The starting design was a nanobody against a bacterial anti-sigma factor antagonist, sitting on a mostly helical surface through its CDR3 loop and part of its framework.

Target sequence: MNVQERTYDDIVLIKLDIDRATIKDAEQLKKIFYAKIEQGFKKVIIDLSKVDFIDSTFLGVLVSALKRTINQGGDLKLVGLRQNVRAMFELTRLHRVFEVYTDNNSAINSFK

Starting nanobody: ELQLVESGGGLVQAGGSLTVSCAASGRLFDYYNLAWSRQAPGKERELVAGISNGGSTSYADTVKGRFTISRDNAKNTLYLQMNSLKPEDTAMYYCAAVDERNVLQGKFKIYWGQGTQVTVSG

Structure prediction before any mutation:
Amino acid sequence: MNVQERTYDDIVLIKLDIDRATIKDAEQLKKIFYAKIEQGFKKVIIDLSKVDFIDSTFLGVLVSALKRTINQGGDLKLVGLRQNVRAMFELTRLHRVFEVYTDNNSAINSFK
Amino acid sequence: ELQLVESGGGLVQAGGSLTVSCAASGRLFDYYNLAWSRQAPGKERELVAGISNGGSTSYADTVKGRFTISRDNAKNTLYLQMNSLKPEDTAMYYCAAVDERNVLQGKFKIYWGQGTQVTVSG
Repeated sequence: MNVQERTYDDIVLIKLDIDRATIKDAEQLKKIFYAKIEQGFKKVIIDLSKVDFIDSTFLGVLVSALKRTINQGGDLKLVGLRQNVRAMFELTRLHRVFEVYTDNNSAINSFK
Repeated sequence: ELQLVESGGGLVQAGGSLTVSCAASGRLFDYYNLAWSRQAPGKERELVAGISNGGSTSYADTVKGRFTISRDNAKNTLYLQMNSLKPEDTAMYYCAAVDERNVLQGKFKIYWGQGTQVTVSG
């Protein structure tokens, strides 16, 4: 799984440079996410702007990551839901659970 | 496990109407959030209508006012009534189902049908 990581003060941004997010990608994201939590990050952005397809296993990892981040006094936010991914979030009602932004700057500013 | 089978697609003239149906087999249909998606040739699949297990509905802007989603839990059936059809509505129409109770547990499955073709001429 291709991943780009960037840090903005105490915010970590994890960009998924993949077009399909499935079970193998879910396992890799989980490892990356927990490594960032162990490094002390509590403000996480996951950039999905290149993702065209997402399965239920990957959605489950996103839900678990959100719960873990909130339990530690932080927050997890999403960037860039493309049409097919947005449809999946609407069907699962996860669009009501996650804060979603159209671009990285908006998501970064939401922590201010 | 839920299985979904769409039916009712066909050829219709612009301005006409058509109803597509999705028959579900399996347990606990009334717990599922349901949706209709469509995929036109050369385009990505688009969510056009959704209905929650509680009956709340939503529509894409491109179909709002023309399409009506409904469900009959006694018959395990989802419907999409399509009125004022346009050539742009030509697509394969798919139904989808998700058990909302399992989503926040982090392990769930989205069920999809195989689709029914709707072709709008004129």

All structures and binding effects were calculated with a model, not measured. Numbering is sequential along each chain rather than following an antibody scheme.

In CDR3, Val98, Val103, Phe108 and Ile110 covered a largely nonpolar target patch comprising Ser56, Leu59, Met88, Leu91, Thr92 and Leu94. Framework Leu47 lay against target Ala87 and Glu90. Each design was made by editing the reference, the best nanobody so far, and compared with it.

The first design was Gly106Ile, at a CDR3 glycine that grazed target Gly60 and Ser64. The predicted effect was negative. The model could not place the variant reliably, so it is only an inference that a bulky nonpolar group suits this spot poorly.

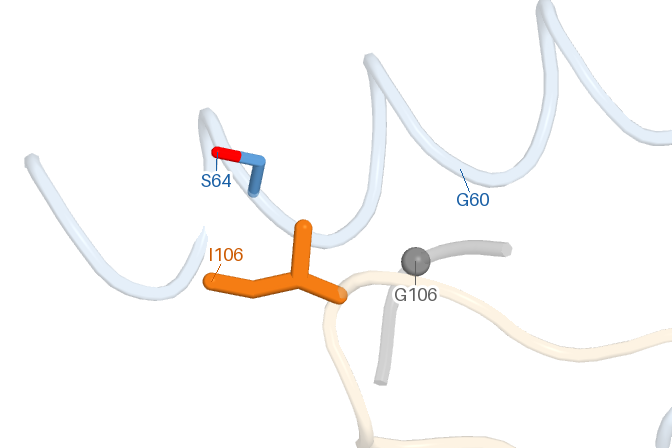
Gly106Ile beside target Gly60 and Ser64, with the old residue gray, the new one orange and target residues blue. Each close-up shows one of several predicted models, with close polar atoms joined by dashes; some don't hold up in repeat predictions, and the text doesn't count them.

Phe108Gln + Lys109Arg changed two CDR3 neighbors. Phe108 had rested on target Ser56, Leu59 and Thr92, with a backbone hydrogen bond to Ser56, which Lys109 only brushed. The calculation strongly disfavored the pair and gave no dependable pose. A polar amide would probably cover target Leu59 poorly, though the edits were not separated.

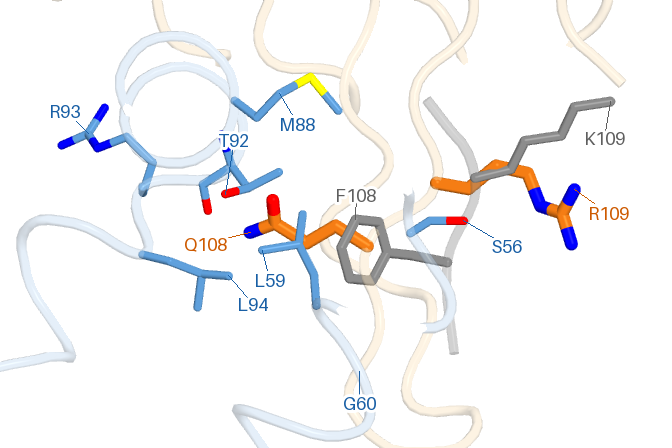
Phe108Gln + Lys109Arg overlaid on the reference pose, near target Ser56, Leu59 and Thr92.

In Glu100Gln + Ile110Tyr, also in CDR3, the glutamate had lightly touched target Arg93 and the isoleucine had leaned on target Met88. The result was a predicted loss. The new contacts were uncertain, but tyrosine may have been too large beside the methionine.

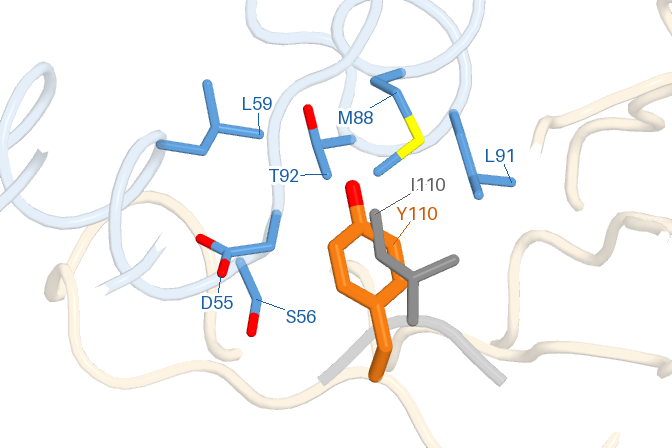
Ile110Tyr near target Ser56, Met88 and Leu91.

Val103Leu + Leu104Tyr enlarged a CDR3 valine lying against target Thr92 and Leu94, and a leucine with a backbone hydrogen bond to target Lys67. This design was expected to be a weaker binder. Crowding was a possible cause, but there was no trustworthy structure to show it.

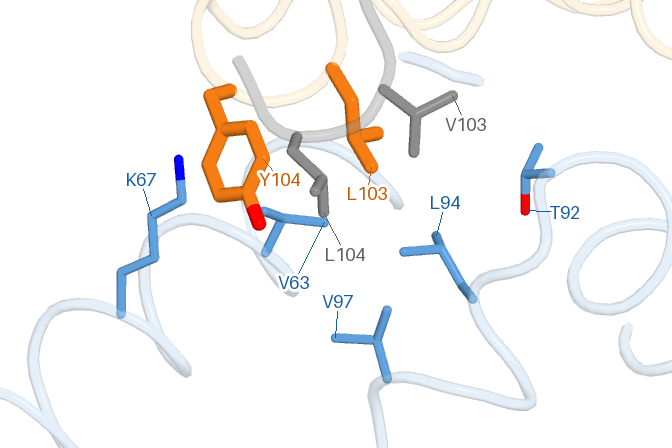
Val103Leu + Leu104Tyr overlaid on the reference pose, near target Lys67, Thr92 and Leu94.

Ser52Pro + Ala96Tyr altered two marginal contacts, CDR2 Ser52 with target Arg93 and CDR3 Ala96 with target Leu91. The combination was predicted to be deleterious, and its placement was unresolved. Proline could have distorted the loop, or tyrosine could have overfilled the alanine's space.

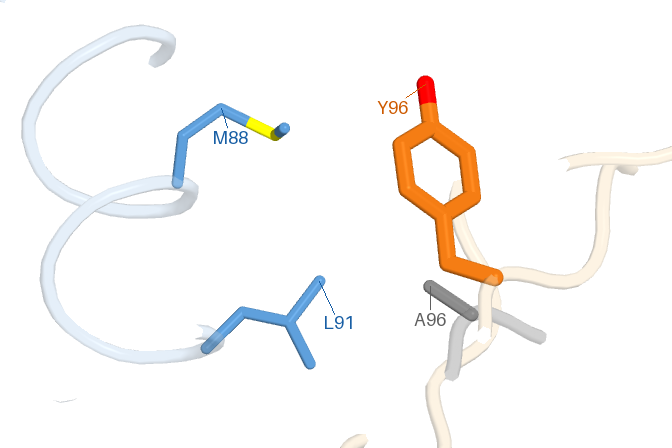
Ala96Tyr beside target Met88 and Leu91.

Next came Asn33Asp + Gly106Tyr. CDR1 Asn33 had skimmed target Leu91 and Arg93, as Gly106 had target Gly60 and Ser64. The predicted loss was large, with no reliable complex. Either a charge beside the target leucine or a ring against the target helix might have been responsible.

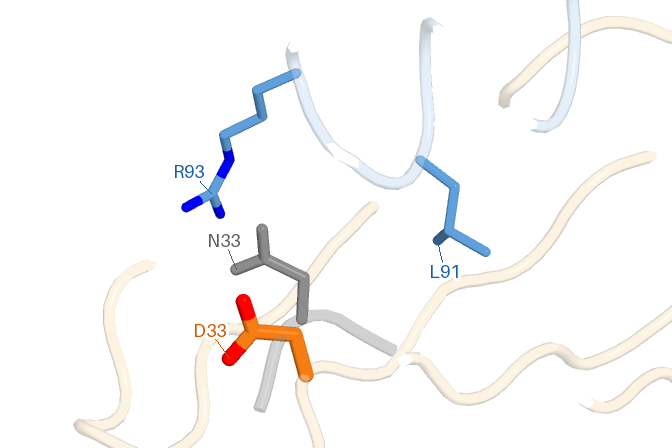
Asn33Asp beside target Leu91 and Arg93.

Gly106Phe + Lys109Arg replaced the same glycine and the lysine at the edge of target Ser56. It was disfavored by the calculation, leaving the starting design as the reference. No contacts could be assigned, although the result again suggested that nonpolar bulk was unwelcome at binder position 106.

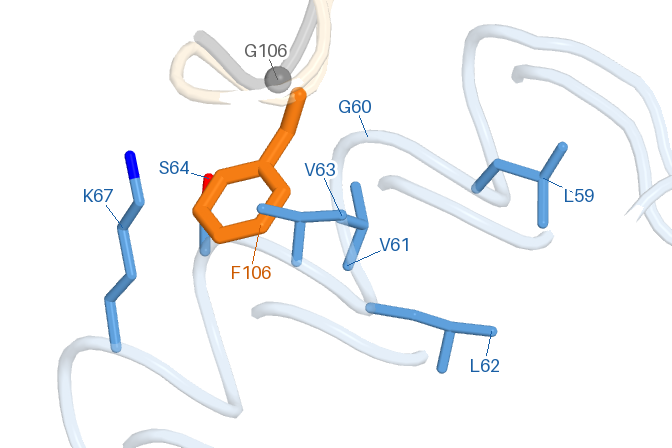
Gly106Phe overlaid on the reference pose, near target Gly60, Val63 and Ser64.

Gly54Glu + Phe108Ile changed a CDR2 glycine with no persistent contact and the ring covering target Ser56, Leu59 and Thr92. The predicted effect was positive, and this design became the reference. Glu54 formed salt bridges with target Arg93 and Arg96, while Ile108 kept the contacts with target Ser56 and Leu59 but not Thr92. Charge pairing plausibly helped, though neither edit was tested alone.

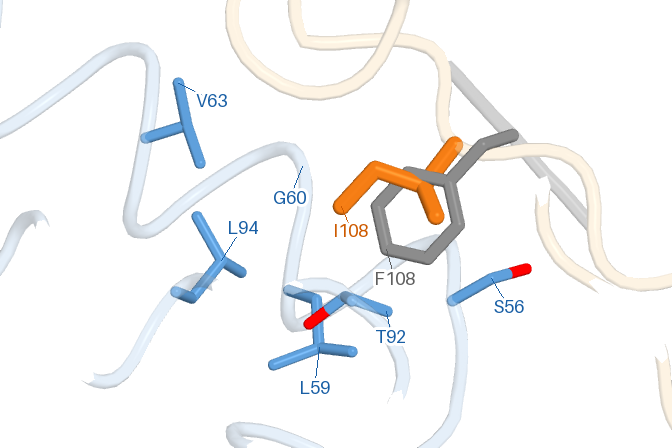
Phe108Ile near target Ser56, Leu59 and Thr92.

Ser52Leu + Gly106Asp removed a serine now hydrogen-bonded to target Arg93 and the glycine grazing target Gly60, Val63 and Ser64. The pair was predicted to be neutral and was not kept. Asp106 made a hydrogen bond to target Ser64 and a salt bridge to target Lys67. Leu52 merely rested against target Arg93, and the links from binder Glu54 to target Arg96 and binder Ser58 to target Glu90 disappeared. Gains and losses may have canceled.

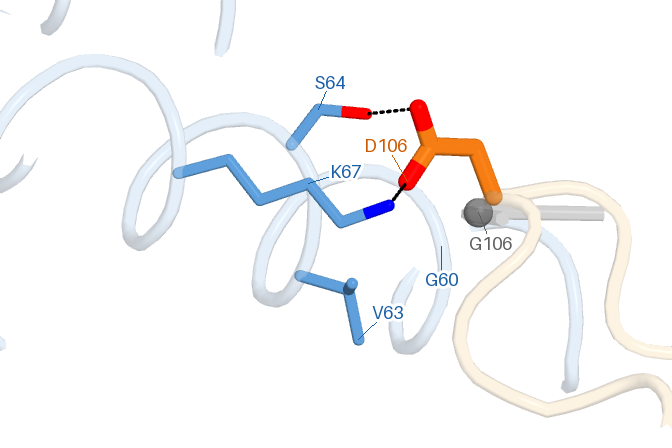
Gly106Asp beside target Ser64 and Lys67.

In Glu54Trp + Leu104Trp, the glutamate had bridged target Arg93 and Arg96, and the leucine had contacted target Lys67 and Val97. A much weaker binder was expected. Trp104 spread over target Val63, Leu66, Lys67 and Val97, and Trp54 lay on target Arg93, but the salt bridges and binder Ser52's hydrogen bond were gone. Extra packing apparently could not replace those polar interactions.

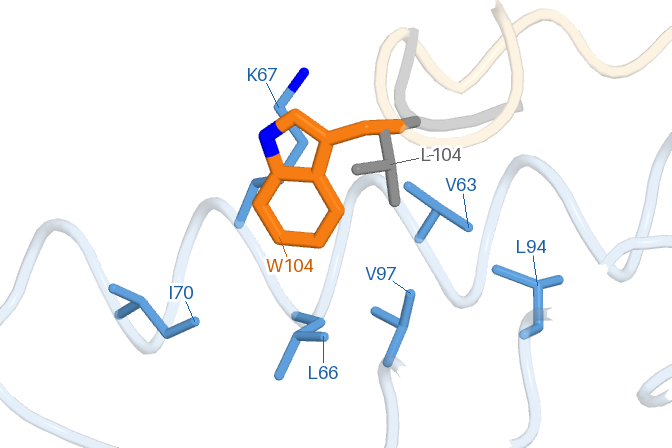
Leu104Trp among target Val63, Leu66, Lys67 and Val97.

Glu54Tyr + Glu100Trp exchanged two acids for aromatics. In the reference, both formed salt bridges with target Arg93, and Glu54 also reached target Arg96. The predicted effect was strongly negative, and the model found no convincing arrangement. Removing two negative charges beside the arginines was a likely cause, perhaps compounded by bulk.

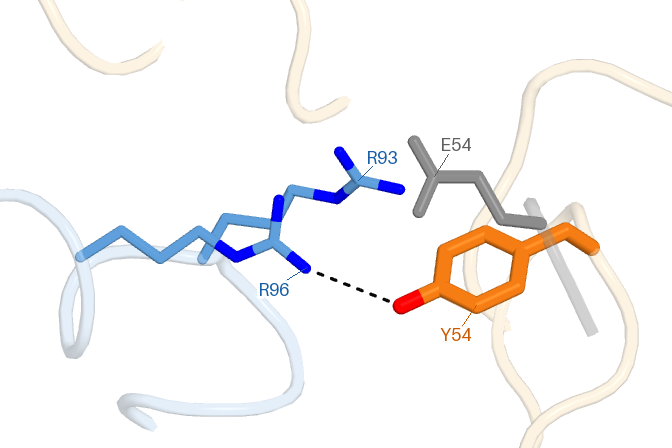
Glu54Tyr near target Arg93 and Arg96.

Phe29Ser + Ser58Asn involved a CDR1 residue without lasting target contact and a CDR2 serine hydrogen-bonded to target Glu90. The calculation favored this design, and both edits entered the reference. Asn58 retained the bond and also nestled against the glutamate, while binder Asn33 gained contact with target Arg93. The longer polar side chain may have fitted better, but an indirect contribution from Ser29 could not be excluded.

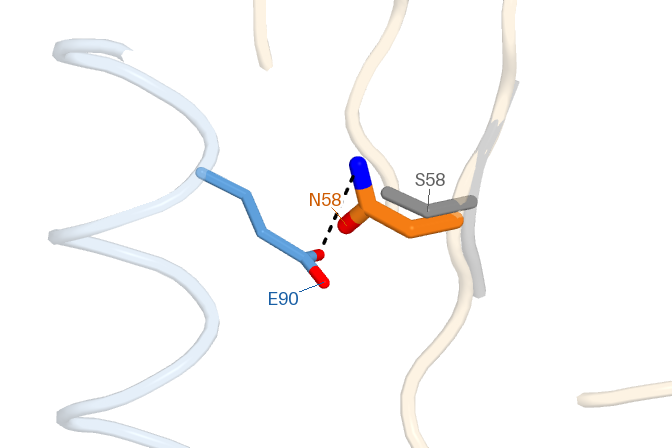
Ser58Asn beside target Glu90.

With Ser52Gly + Leu104Ile, the old serine had bonded to target Arg93, and the old leucine had met target Lys67 and Val97. A large predicted loss followed. Gly52 scarcely reached the arginine, and Ile104 kept the backbone bond to the lysine but lost the valine. The missing hydroxyl, the altered branching or both could explain it.

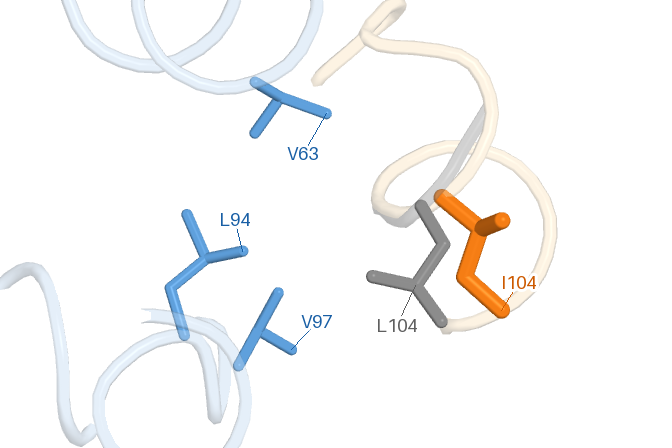
Leu104Ile near target Val63, Leu94 and Val97.

Glu100Leu replaced an acid that both lay along target Arg93 and paired with its charge. The edit was predicted to be beneficial and joined the reference. Leu100 kept the packing without the salt bridge. Binder Asn33 traded its contact with target Arg93 for a hydrogen bond to the backbone of target Glu90; binder Leu47 gained target Leu91, and binder Val103 lost target Thr92. Fit against the arginine therefore seemed to matter more here than charge.

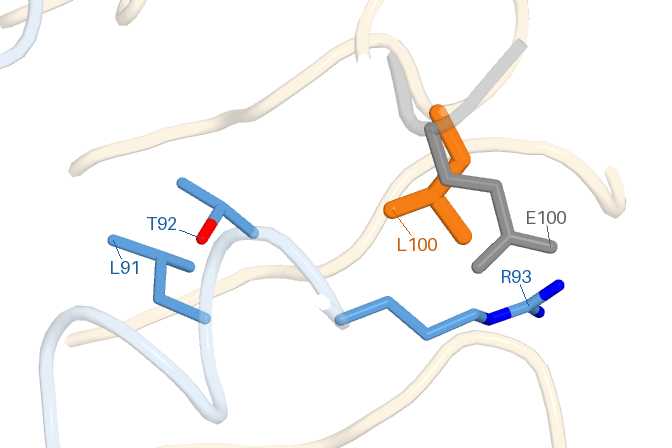
Glu100Leu beside target Leu91, Thr92 and Arg93.

Leu104Trp + Gly106Met enlarged the leucine at target Lys67 and Val97 and the glycine just touching target Gly60 and Val63. The design was disfavored. Trp104 retained both partners and Met106 reached target Ser64. Elsewhere, binder Glu44 met target Phe53, but binder Ile108 no longer rested on target Ser56. The added bulk may have shifted CDR3.

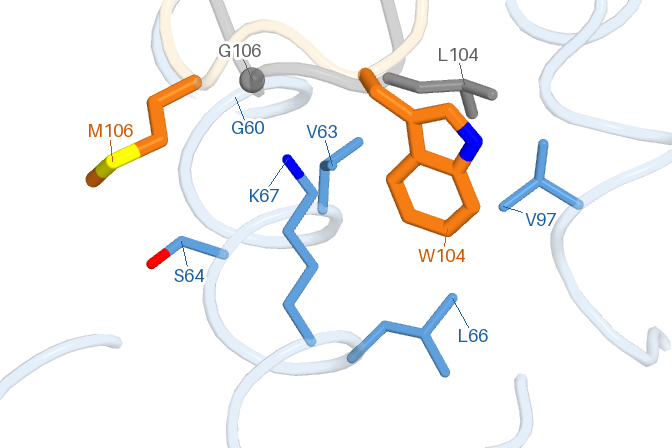
Leu104Trp + Gly106Met near target Ser64, Lys67 and Val97.

Val103Trp + Gln105Glu changed the valine against target Leu94 and a glutamine at the fringe of target Lys67. Its predicted effect was negative. Trp103 contacted target Val97 instead, and Glu105 found no stable partner. Binder Leu104, Leu47 and Asp61 lost their packing with target Val97, Leu91 and Gln83, respectively, suggesting that the ring displaced its neighbor and disturbed the wider fit.

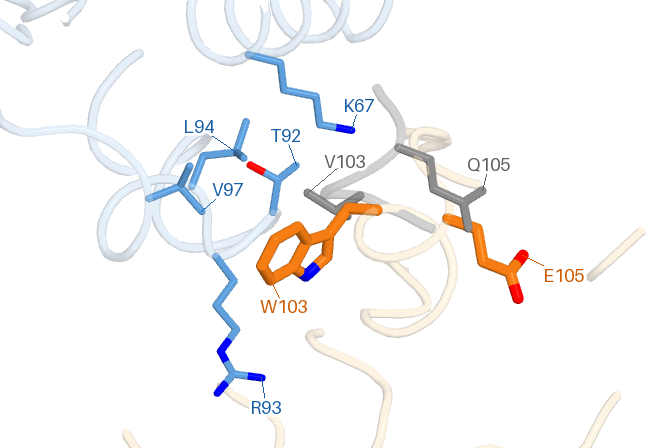
Val103Trp + Gln105Glu near target Lys67, Leu94 and Val97.

Asn33Thr replaced an asparagine that now touched target Leu91 and hydrogen-bonded to the target backbone at Glu90 and Leu91. It was predicted to be strongly deleterious. Thr33 still touched the leucine but made neither bond. The framework also lost its backbone bonds to target Asn84 and its packing against target Arg20. The shorter, branched side chain probably could not reproduce the amide's bonding geometry.

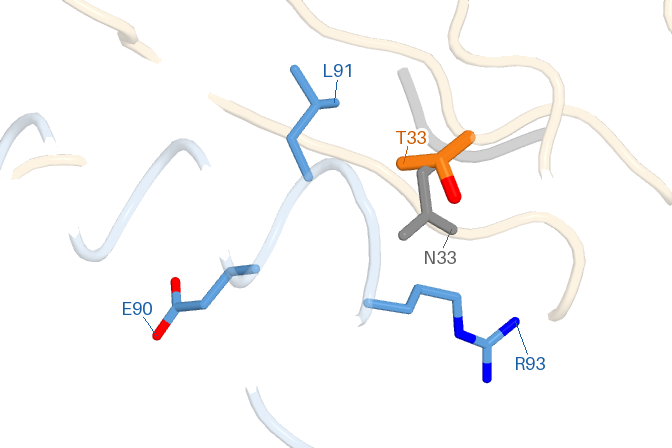
Asn33Thr beside target Glu90, Leu91 and Arg93.

The best design overall carried Phe29Ser + Gly54Glu + Ser58Asn + Glu100Leu + Phe108Ile. It was expected to be a much stronger binder than the start, and its interface was modelled with moderate confidence.

Final nanobody: ELQLVESGGGLVQAGGSLTVSCAASGRLSDYYNLAWSRQAPGKERELVAGISNEGSTNYADTVKGRFTISRDNAKNTLYLQMNSLKPEDTAMYYCAAVDLRNVLQGKIKIYWGQGTQVTVSG

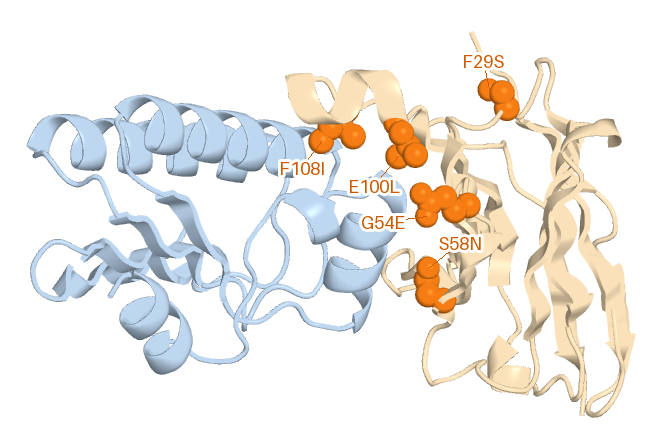
The whole final complex, with the target pale blue, the binder pale orange and side chains that differ from the start as orange spheres.

Against this target, the predictions favor a core of medium-sized aliphatic side chains. Binder Leu47, Val98 and Ile110 covered the target surface around Met88 and Leu91, Ile108 met target Ser56 and Leu59, and Val103 and Leu104 met target Leu94 and Val97. At binder position 100, leucine was preferred to glutamate even beside target Arg93.

Around that core, they favor well-placed polar groups: Asn33 for the target backbone, an acid at binder position 54 near target Arg96, and Asn58 for target Glu90. Of these three, only Asn33 was supported by a single edit. The predictions argue against shortening that amide, putting bulky nonpolar residues at binder position 106, or using aromatics at 54, 100, 103, 104 and 110. Glycine or proline at binder position 52 and glutamine at 108 also look best avoided, though most of these cautions rest on paired edits.